Our target is a thiamine-binding protein domain-containing protein from Thermoleophilia.

Target sequence: MATADLTVIGLGRPDPSAGAYIAAIQRRLAEQDKVGYRMHAMGTSLEGSTADILALVGELHAVPFAEGLPRVYTVLKLDERRDRPEQTLDDKVASVERHLAEGASEGGAGE

Starting nanobody, numbered sequentially along the chain: EVQLVESGGGLVQAGGSLRLSCVASGITLSDWAMAWYRQPPGNERDWVATIQDDTTIYADSVKGRFTVSRDNAKNTLYLQMNSLEPEDTATYYCWDGGRRIWGQGTLVTVSS

Folding the sequences together gives this model.
Amino acid sequence: MATADLTVIGLGRPDPSAGAYIAAIQRRLAEQDKVGYRMHAMGTSLEGSTADILALVGELHAVPFAEGLPRVYTVLKLDERRDRPEQTLDDKVASVERHLAEGASEGGAGE
Amino acid sequence: EVQLVESGGGLVQAGGSLRLSCVASGITLSDWAMAWYRQPPGNERDWVATIQDDTTIYADSVKGRFTVSRDNAKNTLYLQMNSLEPEDTATYYCWDGGRRIWGQGTLVTVSS
Repeated sequence: MATADLTVIGLGRPDPSAGAYIAAIQRRLAEQDKVGYRMHAMGTSLEGSTADILALVGELHAVPFAEGLPRVYTVLKLDERRDRPEQTLDDKVASVERHLAEGASEGGAGE
Repeated sequence: EVQLVESGGGLVQAGGSLRLSCVASGITLSDWAMAWYRQPPGNERDWVATIQDDTTIYADSVKGRFTVSRDNAKNTLYLQMNSLEPEDTATYYCWDGGRRIWGQGTLVTVSS
């Protein structure tokens, strides 16, 4: 599983249609269910498999071209972890609680 | 346990209305994009509507007839469906984009 932060910037003219390609990106994000997302002022946060994220980024990169812009600059920060693919927050919390209990028991023995 | 549970489906005559509910338990509703999808009998699942914060977006086939909303105090996502047509017959699913989880679905049948 992976997380990412994506910024797609259409370039090549001072164009009031900037809202148009951003809205088209929003629609493409909404029409798929493989990648979780949150659009925000600084870009779009993504969560899913690396393959699904990369495929979606390719589609989103193309959106400003389809809206008539001649150049697109896209930044993707991608973070993938394969050593703990099924670890959950509950697993992490349980591990911390077990470690704290063990530490307290050891401290008690030092009385 | 973390789950989404849809309700409010049923049989309704064409031109009628239904309100679907999606209640989250074990979690709060995500502030990531949340959506409704539907799967007509024998067909693939289609996107219906999405909400993130105060922003809503709709599939062309339901725009003007359906309204997605959320009530954070009740931990519930809603889909108000008006002017229902036989083509709206489907199992409706709630999707939480922040956790990429689905509800079990609620069946809506629109008869002519």

All the structures and outcomes we'll see are computed predictions about the interface, not measurements.

## Candidate 1

We begin in the binder's CDR3 with Gly98 to Leu, where the glycine only grazes target Glu47. The mutation seems to leave predicted affinity intact. Leucine reaches target Leu89, but with no evident benefit, so we keep the starting design as our parent sequence.

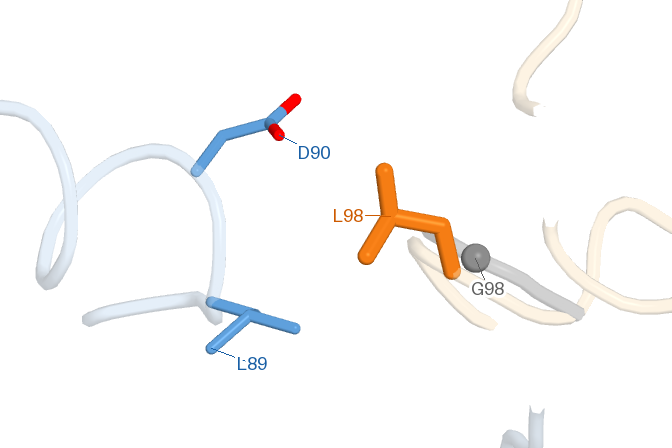
Gly98 to Leu near target Leu89 and Asp90, with the old side chain gray, the new one orange and target residues blue. Dashes in these pictures mark polar contacts in a single prediction; the description keeps to bonds found in a majority of the models.

## Candidate 2

Next is Ala33 to Phe, in CDR1. The alanine lies against target Tyr37, and their backbones share a hydrogen bond. Given this mutation, the variant is expected to fall far short of the parent sequence in binding. No reliable pose emerges, probably because a ring cannot fit where the backbones come so close.

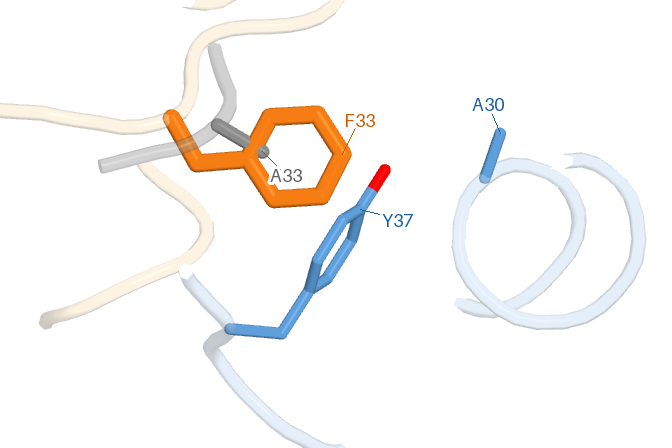
Ala33 to Phe, overlaid on the parent's pose, with target Ala30 and Tyr37.

## Candidate 3

Now take Arg100 to Tyr, in CDR3. The arginine touches target Met1, Val35, Gly36 and Gly48, and holds Glu47 through a salt bridge and a hydrogen bond to its backbone. Judged against the parent sequence, the mutation confers diminished binding in the model. Tyrosine keeps some packing but loses Glu47, suggesting that the positive charge matters.

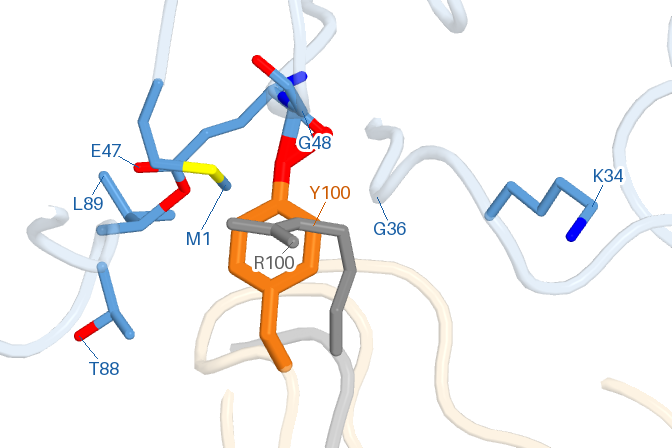
Arg100 to Tyr, with target Met1, Gly36, Glu47 and Gly48.

## Candidate 4

In CDR2 we have Ile57 to Trp, where the isoleucine rests on Gln26 and Arg27 of a target helix. This seems to leave computed affinity about the same. Tryptophan keeps Gln26 and trades Arg27 for Ala30 and Met39, so there is apparently room for bulk but little reward.

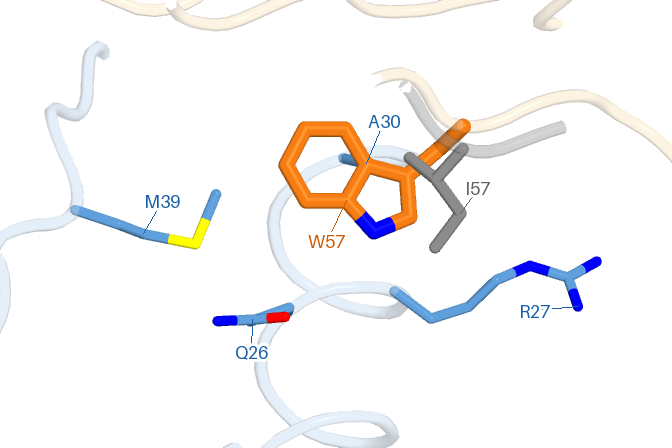
Ile57 to Trp, with target Gln26, Arg27, Ala30 and Met39.

## Candidate 5

Back in CDR1, consider Trp32 to Phe. The tryptophan spans two target strands, covering Gly36 to Arg38 and Ser45 to Glu47. The variant is expected to roughly equal the parent sequence in binding. Phenylalanine gives up target Ser45 and Leu46 but keeps the rest, so a smaller ring appears sufficient.

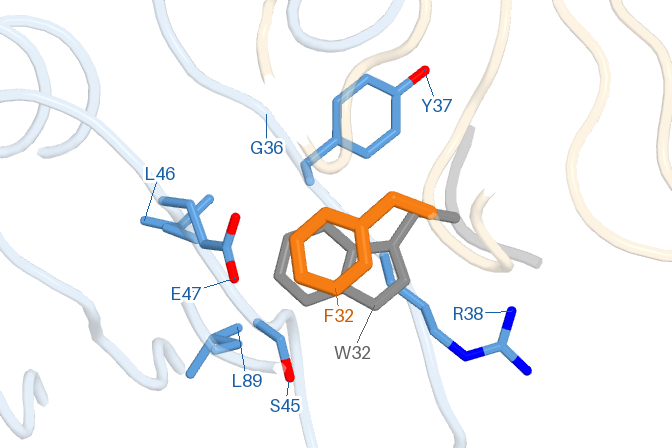
Trp32 to Phe, with target Gly36 to Arg38 and Ser45 to Glu47.

## Candidate 6

Here the mutation is Ala33 to Trp, at the binder residue whose backbone pairs with target Tyr37. Against the parent sequence, it confers greatly diminished predicted binding. As with phenylalanine, the model cannot settle on a pose, and crowding is again the likely cause.

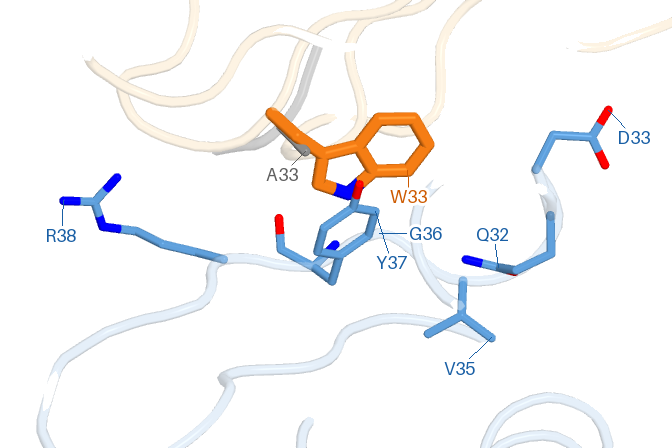
Ala33 to Trp, overlaid on the parent's pose, with target Val35, Gly36 and Tyr37.

## Candidate 7

Two CDR2 mutations come together: Gln52 to Ser and Ile57 to Thr. The glutamine lies against target Arg38 and Met39 and hydrogen-bonds to the latter's backbone, while the isoleucine touches Gln26 and Arg27. The pair seems to diminish predicted affinity sharply.

Serine keeps the hydrogen bond, but both shorter side chains lose their packing. Target Arg38 also loses its salt bridge to binder Asp53 and its hydrogen bond to the backbone of binder Asp31. The interface probably loosens, though we can't apportion the blame.

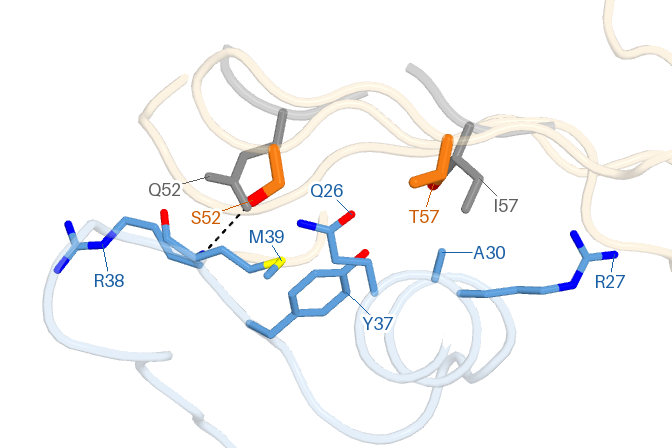
Gln52 to Ser and Ile57 to Thr, with target Gln26, Arg27, Arg38 and Met39.

## Candidate 8

We return to CDR3 for Gly97 to Ser, where the glycine just brushes target Gly36 and Tyr37. Given this mutation, the variant is expected to surpass the parent sequence in binding. Serine sits against target Gly36 and hydrogen-bonds to the backbone of target Tyr37. A small hydroxyl suits an exposed strand edge, and this plausibly outweighs some packing lost by binder Trp95 and Arg100. We carry Ser97 forward in a new parent sequence.

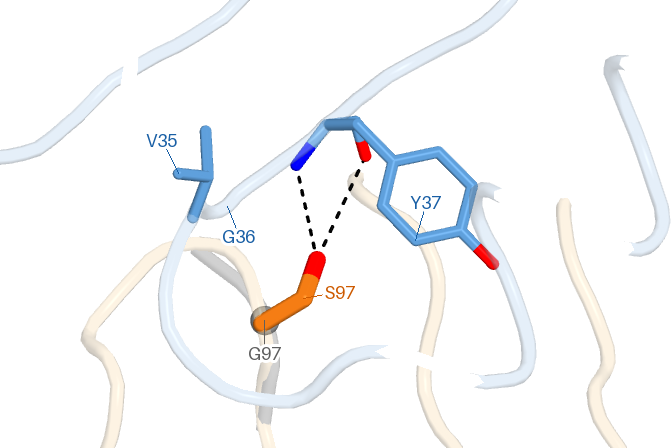
Gly97 to Ser, with the old binder overlaid on the new pose, beside target Val35, Gly36 and Tyr37.

## Candidate 9

Asp53 to Trp replaces the CDR2 residue that forms a salt bridge with target Arg38. Judged against the parent sequence, it confers weaker modelled binding. Tryptophan finds no lasting contact, and the backbone of binder Asp31 also lets go of that arginine. The charge pair likely helps secure this region.

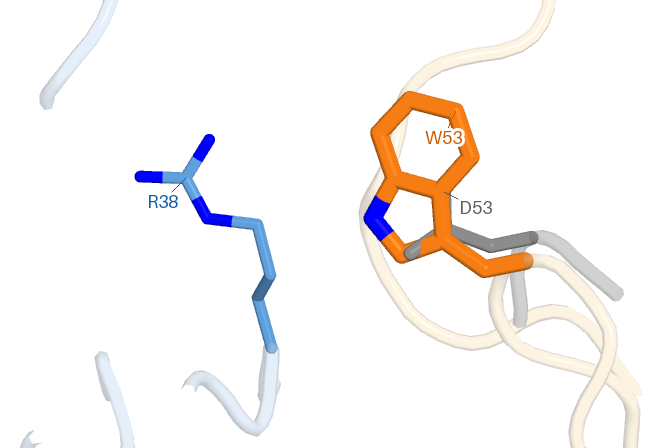
Asp53 to Trp, with target Arg38.

## Candidate 10

Now we combine Ala33 to Ser with Ser97 to Leu. Both binder residues currently hydrogen-bond to the backbone of target Tyr37, and Ser97 also touches Gly36. Together, the mutations seem to diminish predicted affinity.

Ser33 adds a hydrogen bond to that backbone, while Leu97 loses one and leans on target Val35 and Tyr37. The pose shifts, and binder Asp31 and Asp53 lose their bonds to target Arg38. Leucine may be too bulky here, but we haven't separated the two mutations.

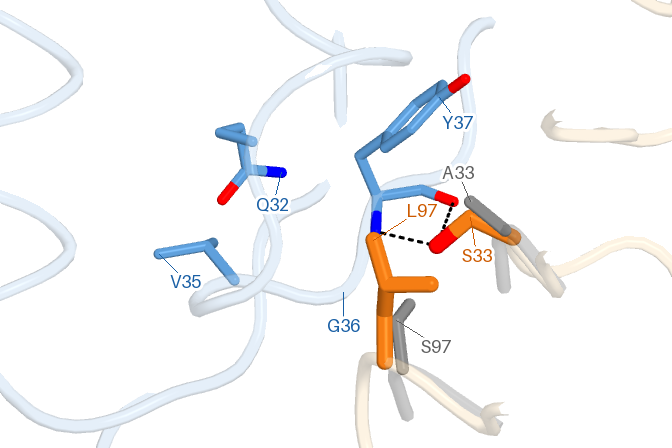
Ala33 to Ser and Ser97 to Leu, with the old binder overlaid on the new pose, beside target Val35, Gly36 and Tyr37.

## Candidate 11

With Gly98 to Glu, we replace a binder glycine that skims target Gly36 and Glu47. The variant is expected to bind about as well as the parent sequence. Glutamate hardly engages those residues either, which may be why its charge costs nothing apparent.

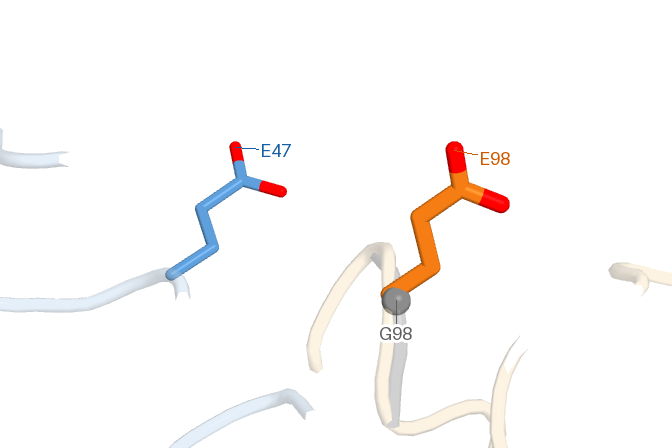
Gly98 to Glu, with the old binder overlaid on the new pose, near target Glu47.

## Candidate 12

Tyr58 to Gln alters a CDR2 residue that, in this parent, makes only glancing contact with target Arg27. The mutation confers no real change in computed binding. Glutamine hydrogen-bonds to that arginine through its backbone, as tyrosine did in the starting design, so the side chain probably matters little.

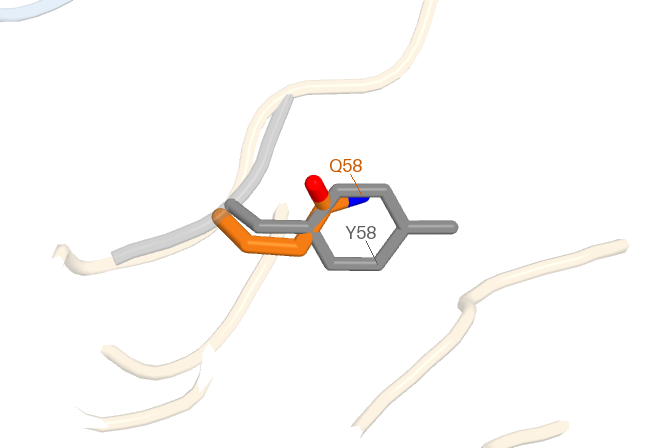
Tyr58 to Gln, with no target residue near enough to draw.

## Candidate 13

Next comes Gln52 to Trp, at the binder glutamine that lies along target Arg38 and bonds to the Met39 backbone. This seems to diminish predicted affinity severely. Tryptophan touches target Gln26 and Met39 but loses the hydrogen bond. Binder Asp31 trades its backbone bond to target Arg38 for a salt bridge, while binder Asp53 loses its own bridge. The ring likely disturbs a closely fitted polar network.

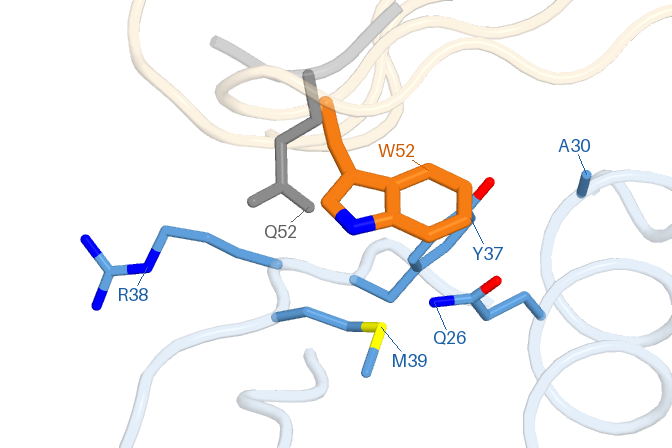
Gln52 to Trp, with target Gln26, Arg38 and Met39.

## Candidate 14

Here we pair Asp31 to Glu in CDR1 with Thr50 to Asp in CDR2. The backbone of Asp31 bonds to target Arg38, and Thr50 rests on target Ala30. Given both mutations, the variant is expected to fall short of the parent sequence in binding.

The old contacts survive, and Asp50 even adds a hydrogen bond to target Tyr37, so contacts alone don't explain this. Burying a charge at position 50 could be costly, though Glu31 may also contribute.

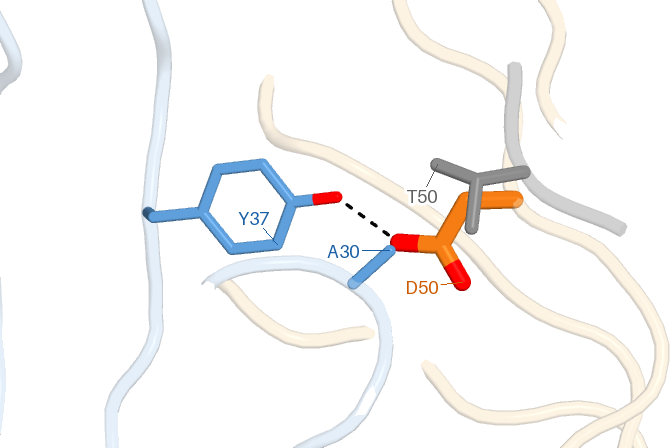
Thr50 to Asp, with target Ala30 and Tyr37.

## Candidate 15

Gly26 to Ser and Ile27 to Thr change two CDR1 residues with no persistent target contact. Relative to the parent sequence, they confer essentially no change in predicted binding. Neither new side chain engages the target, which probably explains the indifference.

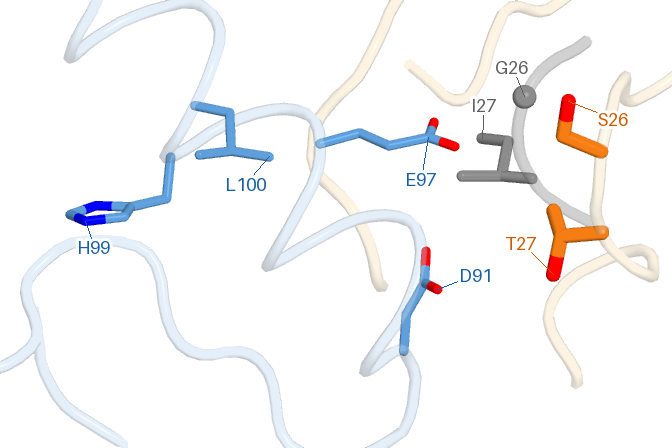
Gly26 to Ser and Ile27 to Thr, with target Asp91, Glu97, His99 and Leu100.

## Candidate 16

Now we take Thr50 to Met together with Gly98 to Leu. The binder's threonine touches target Ala30, and its glycine grazes target Gly36 and Glu47. The combination seems to enhance predicted affinity.

Methionine extends across target Ala30, Tyr37 and Met39, a largely nonpolar patch suited to a flexible, greasy side chain. Leucine meets target Glu47, Val93 and Val96, and its backbone bonds to Lys92. Since Leu98 alone made little difference earlier, Met50 may be the main contributor, though that test used another parent. Both mutations enter the parent sequence.

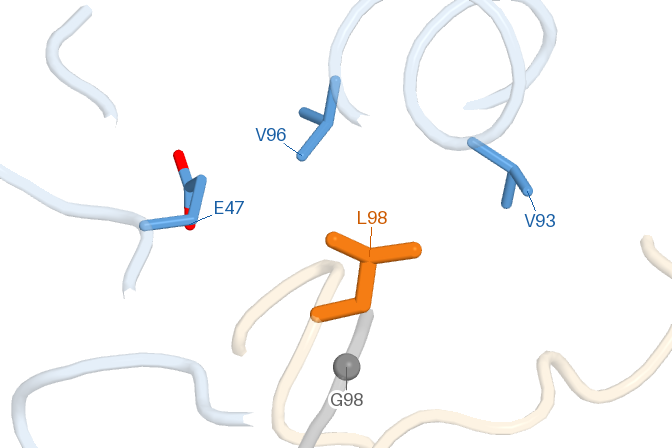
Gly98 to Leu, with target Glu47, Val93 and Val96.

## Candidate 17

Consider Trp32 to Phe with Leu98 to Gly. The binder's tryptophan now covers both target strands plus Val96 and Leu100, and its leucine touches target Lys92, Val93, Val96 and Glu47. The variant is expected to roughly equal the parent sequence in binding.

Phenylalanine keeps only target Gly36 to Arg38, and glycine gives up the helix, while binder Arg100 gains contacts with target Glu47 and Gly48. The helix contacts appear dispensable, which again points toward Met50 without proving it. The parent sequence stays.

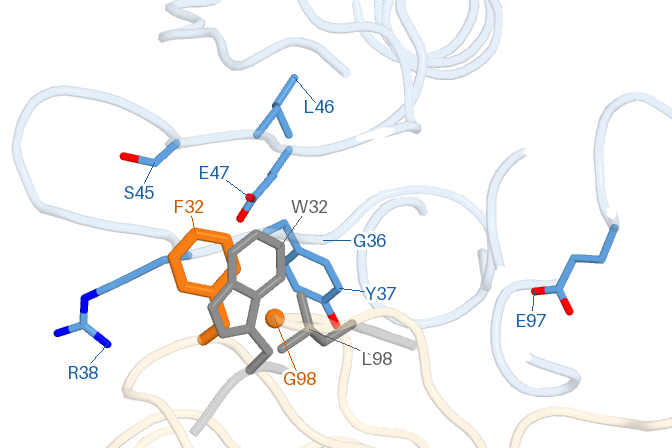
Trp32 to Phe and Leu98 to Gly, with target Gly36 to Arg38, Ser45 to Glu47, and Glu97.

## What this target wants

Our best design is candidate 16, carrying Thr50 to Met, Gly97 to Ser and Gly98 to Leu. It has a confidently modelled interface and is predicted to bind far better than the start.

Final sequence: EVQLVESGGGLVQAGGSLRLSCVASGITLSDWAMAWYRQPPGNERDWVAMIQDDTTIYADSVKGRFTVSRDNAKNTLYLQMNSLEPEDTATYYCWDSLRRIWGQGTLVTVSS

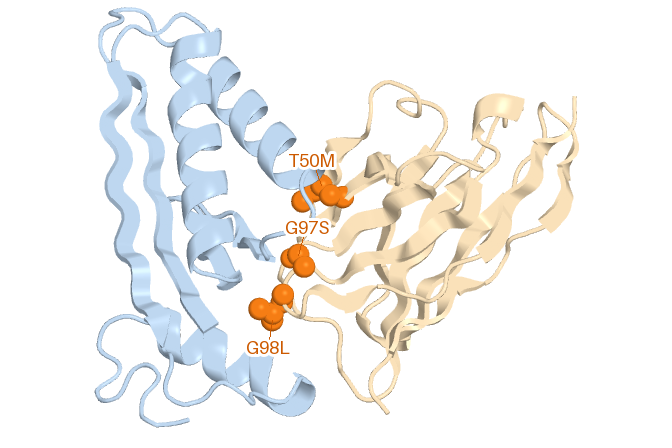
The final complex, with the target pale blue, the binder pale orange and side chains that differ from the start as orange spheres.

The predictions favor a close fit along the target strand from Gly36 to Met39. On the binder, that means a small residue at 33 for backbone pairing, serine at 97 to bond to the same strand, and either tryptophan or phenylalanine at 32. Methionine at 50 appears to suit the nonpolar patch between that strand and the neighbouring helix.

They also favor keeping the binder's polar anchors: Gln52 for target Met39, Asp53 for target Arg38, and Arg100 for target Glu47. Binder positions 26, 27, 58 and 98 look permissive, and 57 accepts a larger side chain.

What the predictions discourage is an aromatic ring at binder position 33, 52, 53 or 100. More tentatively, since these came in pairs, they argue against shortening both 52 and 57, adding bulk at 97, or placing a negative charge at 50.